The target is a GAF domain-containing protein from Sphingomonas, and the sequence used here may be just one domain of it. Its site consists mainly of a long loop near the N-terminus, bordered by neighbouring loops and parts of helices. The binder is a three-helix minibinder of 69 residues.

Target sequence: MGPKLKPIFHALAPLLRGEKQRQAAVDKHRDAIGKRSPALQAIVDEVAALFGTVSGVVTLIDRQTQHILACHGPELTSGPRDISFCGHTIANPKDIMCVFDAANDPRFAGNPLVLGSPNIRFYVGMPMLSPEGEALGALCAIDSHPRMKLLPEQSKRLRELALQAAEILAIERRQD

Starting binder sequence: MLEELFEEYFEEQKKVIKSGKEEDADEVNRSFGKKLYEPVEDDDEIDLYNELHKEVVKELNEIWIEKQQ

Predicted starting complex, target first:
Amino acid sequence: MGPKLKPIFHALAPLLRGEKQRQAAVDKHRDAIGKRSPALQAIVDEVAALFGTVSGVVTLIDRQTQHILACHGPELTSGPRDISFCGHTIANPKDIMCVFDAANDPRFAGNPLVLGSPNIRFYVGMPMLSPEGEALGALCAIDSHPRMKLLPEQSKRLRELALQAAEILAIERRQD
Amino acid sequence: MLEELFEEYFEEQKKVIKSGKEEDADEVNRSFGKKLYEPVEDDDEIDLYNELHKEVVKELNEIWIEKQQ
Repeated sequence: MGPKLKPIFHALAPLLRGEKQRQAAVDKHRDAIGKRSPALQAIVDEVAALFGTVSGVVTLIDRQTQHILACHGPELTSGPRDISFCGHTIANPKDIMCVFDAANDPRFAGNPLVLGSPNIRFYVGMPMLSPEGEALGALCAIDSHPRMKLLPEQSKRLRELALQAAEILAIERRQD
Repeated sequence: MLEELFEEYFEEQKKVIKSGKEEDADEVNRSFGKKLYEPVEDDDEIDLYNELHKEVVKELNEIWIEKQQ
């Protein structure tokens, strides 16, 4: 039984101005992939609690791939940048992206992650910046149930946690 | 040039609409996506790419939904 009155096409994650410089910054953090940093795990645990979501996630957005650096909740694996929500988040590196109900957002309603498992409805994410100011990825909270509002204290804490996650990434890329 | 590439993309995705095989939409994205973004170099082309993609997706969804009614 196919979908009725539902979109099946979704917006691919946008291309970004300055992508070469951004990718160069991402490349300095590739060792974070697979590391299972306990410090990053603490961050994703807190962001999931902050929003009461099933998942909290730290991502690294490569040219073609979203890497999962830390995850609270169901285990997530790397996947295409093109279908990622964090790929959209990093397009505005100083701003929180909040999607209250992805099923009603023209960018995401036809997205495979919305139409199928994990059936994303709520997404809120804040970019993590390199010391040079490049967006590496995002700290986000994800749930299969929509939300109605974003509280100011939630926004403030998300920004603080994203700064902390960015600092952890910067510290952990150095071996000295 | 980008407009012509997005017209090709649009036509490929219309074949998905005609067939009704929803999963093929992502296959077209995987197979065609590099063709769309690879020639894009400067910021104006990036802006145009993002605008065209958004417009094409909106139009494709309108066509799909109308067909289902």

The binder's third helix runs along the target loop from L5 to R17, while its other helices approach the target's I8, F9, L15 and Q64. All structures and outcomes here are computed by prediction, not measured, and real binding may differ. Each round makes one or more swaps in the parent, the best design so far, and is compared with it.

The first round makes the swap W64->L in helix 3, where the tryptophan lies against the target's I8 and hydrogen-bonds to the backbone of its K6. Predicted binding is reduced, and the swap is dropped. The variant cannot be placed on the target with confidence, so its contacts are unknown. Leucine has neither the broad ring nor the NH donor of tryptophan, and either loss could matter.

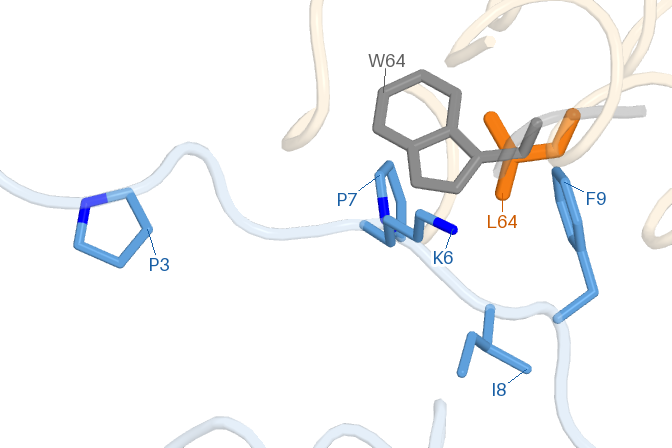
W64->L near target K6, P7, I8 and F9, with the old side chain in gray, the new one in orange and target residues in blue. In every panel, a dashed line is a polar contact in that particular model; the text follows the consensus of the predictions, so the two can differ.

Round two combines V16->H in helix 1 with V57->I and I65->R in helix 3. The binder's V16 grazes the target's I8, V57 rests on target F9 and H10, and I65 meets target L5. The modelled interface deteriorates, and the parent stays. No reliable pose emerges. Placing polar groups beside hydrophobic target residues may be costly, but no single swap can be blamed.

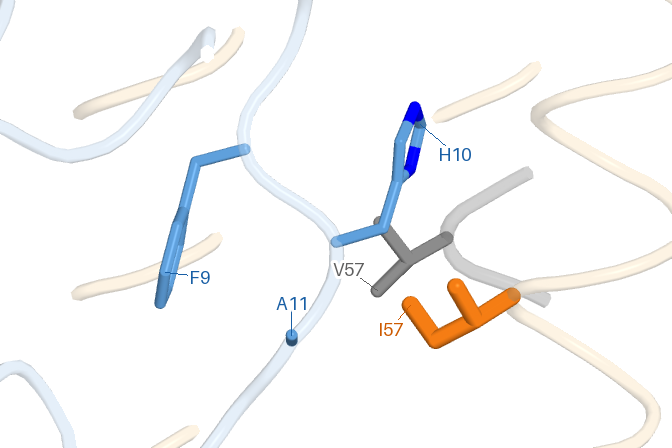
V57->I beside target F9, H10 and A11.

In round three, H53->S changes a helix 3 residue that sits against the target's A11 and L12. The modelled interaction gets much stronger, and this design becomes the parent. Serine keeps only the L12 contact. Elsewhere, the binder's K34 reaches target Q64, its I46 reaches target E19, and its E38 forms a backbone hydrogen bond with target R63, though its Y37 loses a hydrogen bond to Q64. The histidine ring probably crowds the loop, and a small side chain may let the partners settle together.

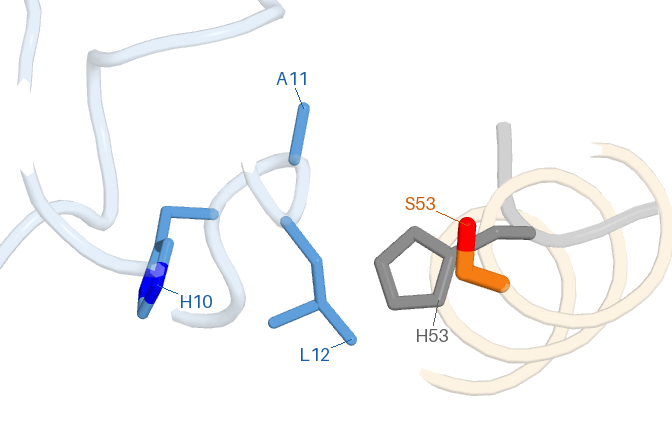
H53->S beside target H10, A11 and L12.

Round four brings together A25->I in helix 2 with I46->V and I65->F in helix 3. On the target, the alanine touches F9, the first isoleucine covers L15, L16, R17 and E19, and the second touches L5. The set is predicted to be beneficial, and all three swaps pass into the new parent. I25 now spans target I8 and F9, F65 extends over L5, K6 and P7, and V46 gives up only E19. The binder's W64 loses its hydrogen bond. Broader hydrophobic coverage of the loop is a plausible cause, although the credit cannot be divided.

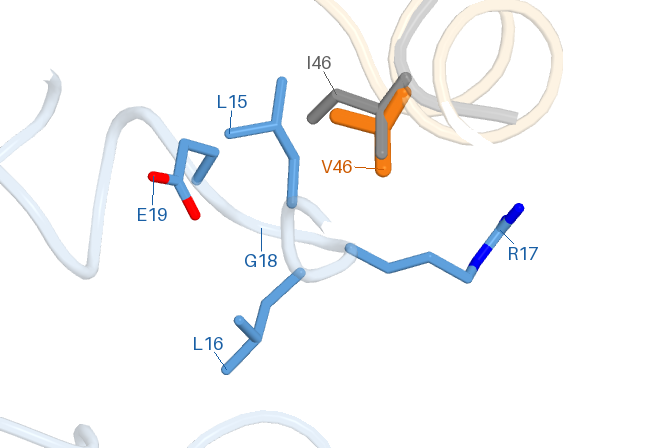
I46->V beside the target stretch from L15 to E19.

Round five tests E38->A in helix 2, at a residue linked to the target's R63 by a backbone hydrogen bond. Predicted binding is essentially unchanged, and the parent keeps its glutamate. Alanine makes the same bond, which suggests that the acidic side chain adds little here.

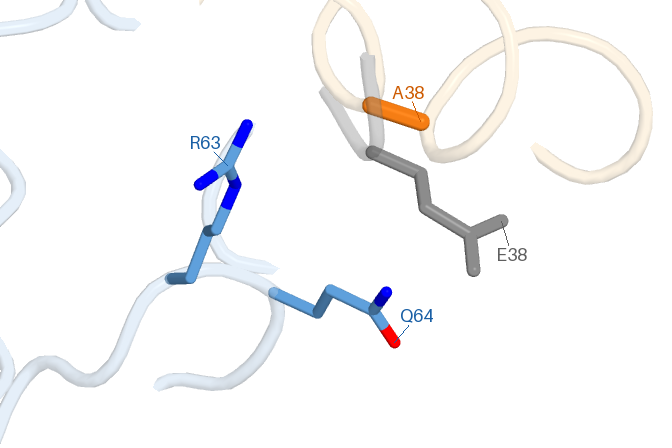
E38->A near target R63 and Q64.

The swaps of round six are I17->Y, Y37->R and D43->Y, one in each helix. The isoleucine contacts target F9, and the tyrosine lies against target L15 and Q64, with a backbone hydrogen bond to R63. The aspartate forms a salt bridge with target R17 and a hydrogen bond to the G18 backbone. The modelled interface deteriorates sharply, and the set is discarded. The binder's Y17 still meets F9, while its R37 bonds to the target's A13 backbone and pairs with D82, but comes close to the positive R81. Y43 merely brushes G18. The lost salt bridge to R17 and the repulsion from R81 may both contribute.

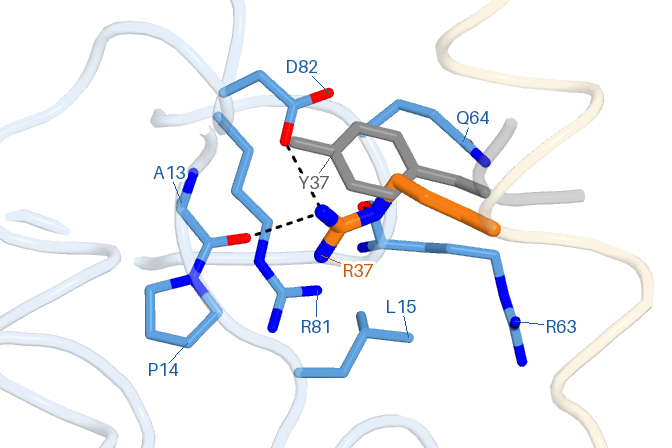
Y37->R among target A13, L15, R63, Q64, R81 and D82.

Round seven makes F6->M in helix 1, Y37->F in helix 2 and E41->A in the following loop. The binder's F6 and E41 only skim target L12 and K20, respectively, whereas Y37 engages L15, R63 and Q64. Predicted binding is greatly reduced, so the parent stands. M6 remains marginal, A41 has no lasting contact, and F37 lies against target L15, R63 and R81. The binder's V40 leaves L15 as new contacts appear elsewhere, hinting at a less favorable seating that cannot be traced to one swap.

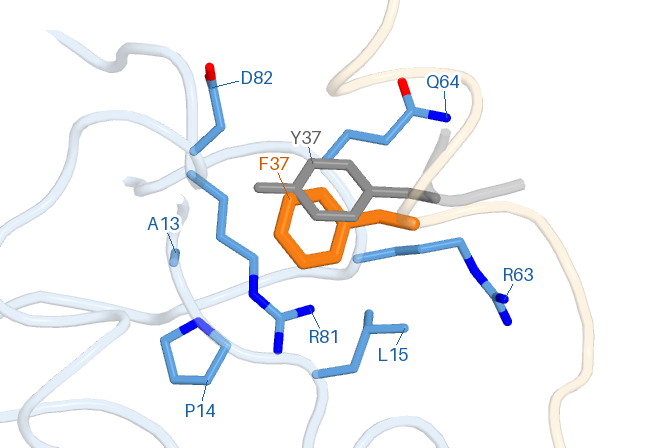
Y37->F with target A13, L15, R63, Q64 and R81.

In round eight, N50->H replaces a helix 3 asparagine that rests on the target's P14 and hydrogen-bonds to its L15 backbone. The swap is predicted to be strongly deleterious and is not kept. Histidine preserves both interactions, and the binder's Y49 even gains a bond to the target's A13 backbone, so the contacts do not explain the result. The ring may simply fit less well than a compact amide so near the main chain.

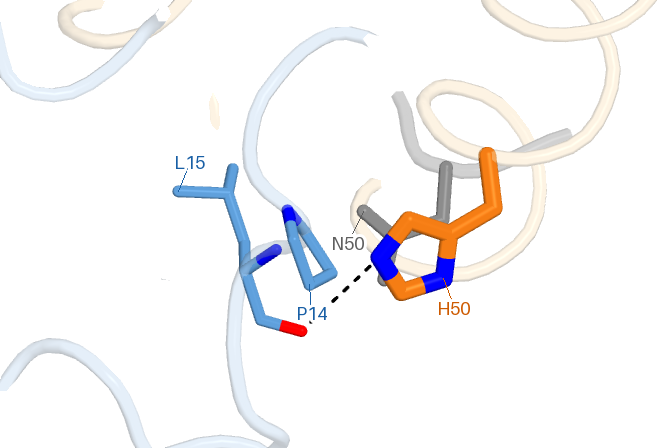
N50->H beside target P14 and L15.

Round nine alters the far end of helix 3 with L60->I, F65->Y and Q68->R. The leucine contacts target F9, the phenylalanine covers L5 through P7, and the glutamine meets L5. The modelled interaction gets much weaker, and none of the swaps is retained. I60 still touches F9, but Y65 holds only K6, and R68 finds no stable partner. The binder's I17 and V57 also lose F9, and its N61 loses P7. Together, the swaps seem to loosen the packing around this part of the loop.

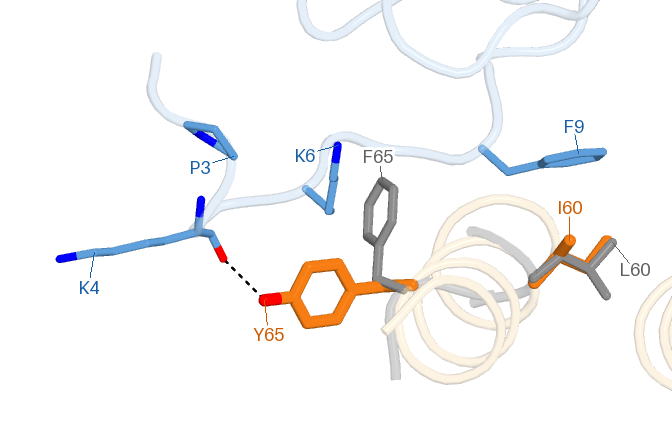
F65->Y and L60->I near target K4, K6 and F9, with the old binder laid onto the new pose.

Round ten pairs Q13->Y in helix 1 with K34->Y in helix 2, whose original side chains touch target F9 and Q64, respectively. Predicted binding is markedly reduced, and the parent is unchanged. Y13 stays on F9, while Y34 adds a backbone hydrogen bond with Q64 and reaches target G79 and P80. Other contacts form too, but the binder's I25 loses F9. The added bulk may shift the binder, with gains at the edge failing to make up for poorer packing on F9.

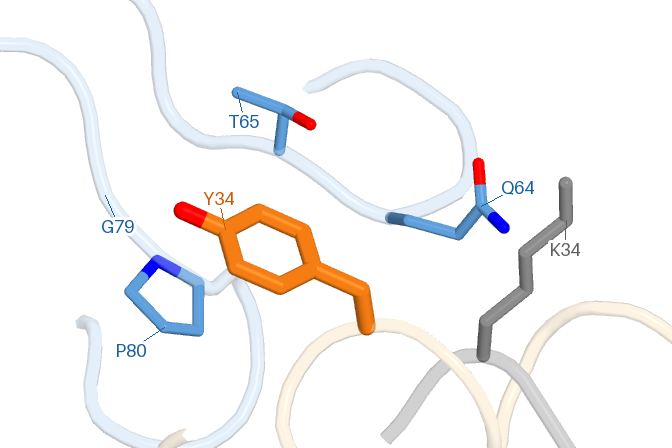
K34->Y near target Q64, T65, G79 and P80.

In round eleven, D26->S and Y37->F in helix 2 accompany Q68->A in helix 3. The aspartate leans on target P112, the tyrosine on L15 and Q64, and the glutamine on L5. The modelled interface deteriorates, and these swaps are set aside. S26 and A68 hardly reach their former partners, and F37 stays with R63 and Q64 but leaves L15. Thinner packing in several places could account for the decline.

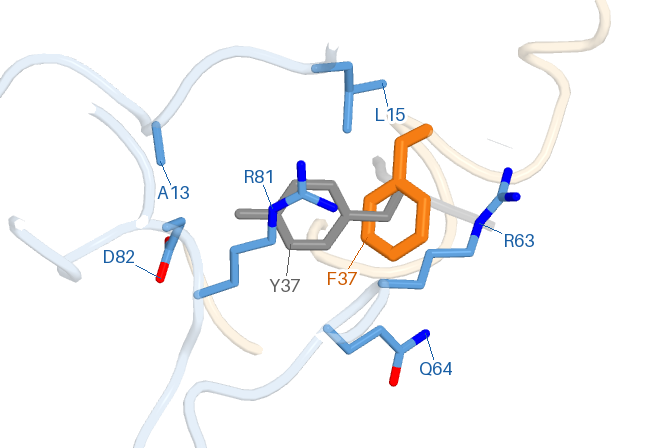
Y37->F near target L15, R63, Q64 and R81.

Round twelve introduces N61->L in helix 3. The asparagine sits against the target's P7 and F9 and hydrogen-bonds to the backbone of I8 and F9. A large deleterious effect is predicted, and the asparagine stays. Leucine retains only the packing on F9, while the binder's V57 loses F9 and its F65 loses K6. Although similar in size, leucine cannot make hydrogen bonds with its side chain, so it probably leaves the target's backbone groups covered but unsatisfied.

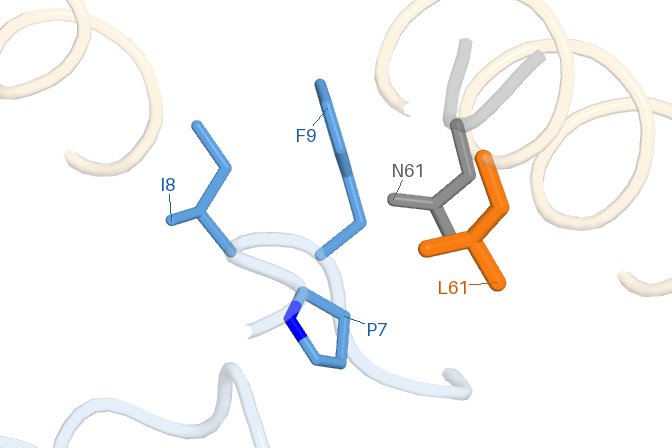
N61->L beside target P7, I8 and F9.

Round thirteen makes D43->E at the start of helix 3, where aspartate pairs with target R17 and bonds to the G18 backbone. The modelled interaction gets weaker, and the swap is rejected. Glutamate makes the same contacts, so they offer no explanation. Its longer, more flexible side chain may be harder to hold in place.

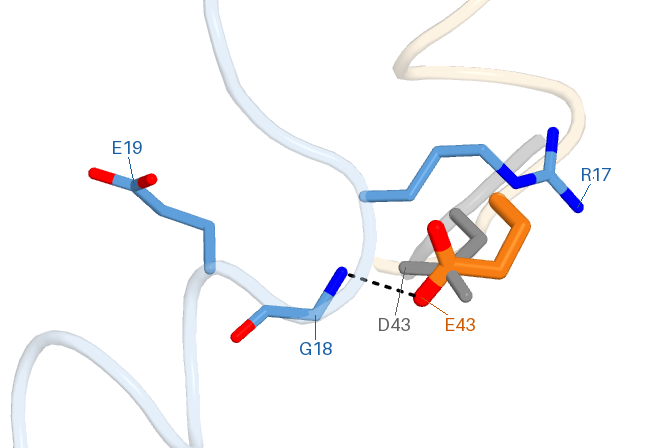
D43->E beside target R17, G18 and E19.

Round fourteen combines Q13->R, Y37->E and V46->A, one in each helix. The glutamine touches target F9, the tyrosine engages L15, R63 and Q64, and the valine covers L15 through R17. Predicted binding is reduced, leaving the parent in place. The binder's R13 keeps F9, but E37 only grazes R63 and Q64, and A46 scarcely reaches L15 and L16. New contacts with target L12 apparently fail to offset the loss of cover around L15.

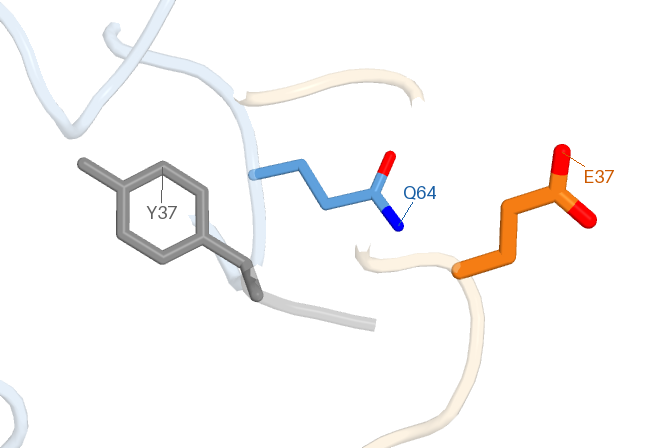
Y37->E near target Q64, with the old binder laid onto the new pose.

Round fifteen joins I17->L in helix 1 to P39->K and E41->L in the loop before helix 3. The isoleucine rests on target F9, while the proline and glutamate lightly touch target R63 and K20, respectively. The combination is predicted to be deleterious and is dropped. L17 keeps F9, K39 makes no persistent contact, and L41 brushes L15. Despite gains elsewhere, the binder's V40 loses L15 and its E38 loses R63, so removing the proline may have reshaped the connecting loop.

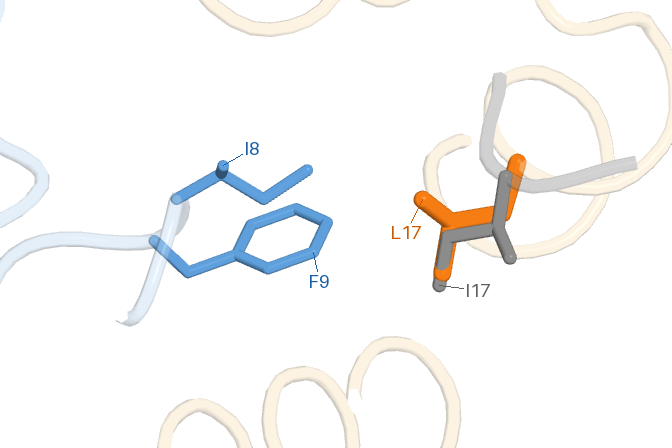
I17->L beside target I8 and F9.

In round sixteen, L60->Y changes a helix 3 leucine lying against the target's F9. The modelled interface deteriorates, and leucine is retained. Tyrosine touches both I8 and F9, and the binder's V57 gains target A11, so the contacts alone do not account for the outcome. The larger ring may fit awkwardly among the side chains already surrounding F9.

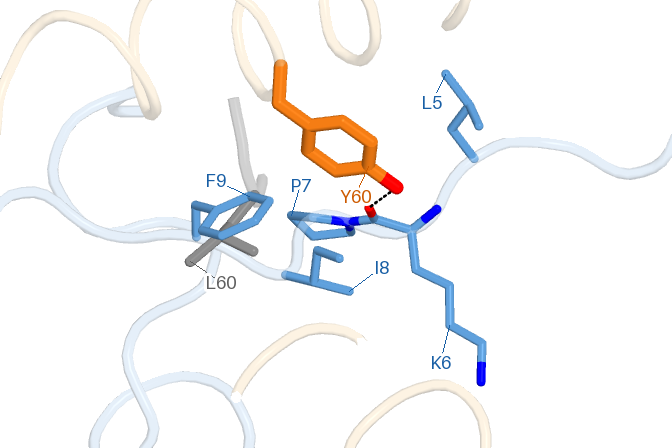
L60->Y beside the target stretch from L5 to F9, with the old binder laid onto the new pose.

Round seventeen makes V40->I in the connecting loop and V57->I in helix 3. The first valine contacts target L15 and has a backbone hydrogen bond with R63, and the second contacts target F9. Predicted binding is improved, and both swaps are carried forward. I40 keeps L15 without the R63 bond, and I57 spans F9 and L12. The binder's E38 also lets go of R63, while its Y37 now touches and hydrogen-bonds to target E19. Slightly larger hydrophobic side chains probably fill gaps, though neither swap is tested alone. V57->I also appears in round two, a reminder that a group's outcome need not describe each member.

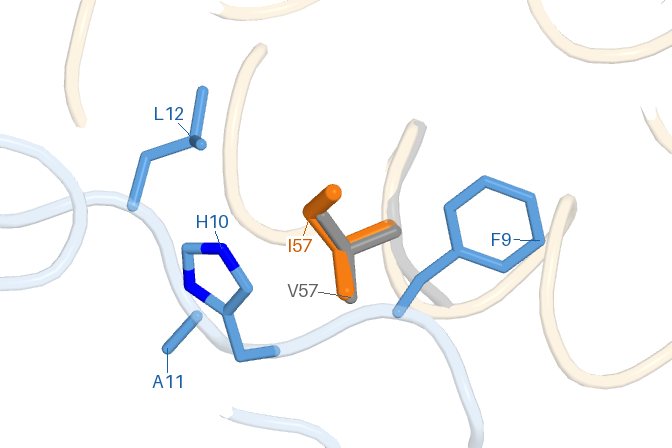
V57->I beside target F9, H10, A11 and L12.

This design is the best overall, with a confidently modelled interface and predicted binding far better than at the start. It carries A25->I, V40->I, I46->V, H53->S, V57->I and I65->F.

Final binder sequence: MLEELFEEYFEEQKKVIKSGKEEDIDEVNRSFGKKLYEPIEDDDEVDLYNELSKEVIKELNEIWFEKQQ

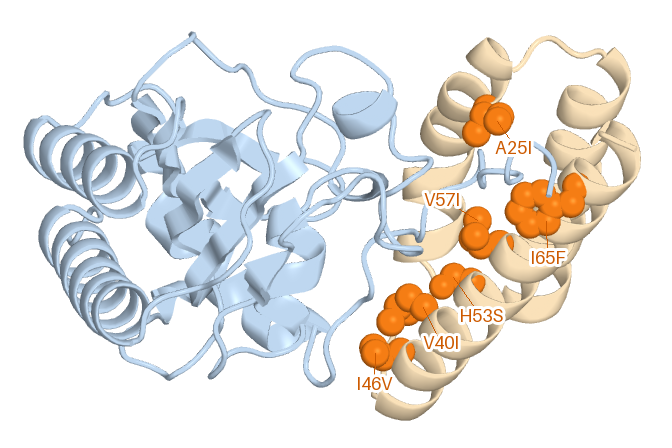
The whole final complex, with the target in pale blue, the binder in pale orange and the side chains that differ from the start as orange spheres.

For this target, the predictions favor a binder that covers the loop's hydrophobic side chains and hydrogen-bonds to its backbone. Binder I17, I25, I57 and L60 surround target F9, W64 meets I8, and F65 covers L5 through P7. Binder Y37, I40, V46 and Y49 enclose target L15. Compact polar residues supply the anchors: asparagines at binder positions 50 and 61 for the backbone, and aspartates at 43 and 47 for target R17. Position 53 does much better with a small serine than with histidine, while the side chain at 38 appears to matter little.

The predictions argue against replacing either asparagine, lengthening D43, trading W64 for leucine or putting tyrosine at 60. They also favor keeping Y37, although every change to it comes with other swaps. Extra contacts at the rim are best not pursued at the expense of the fit around target F9 and L15.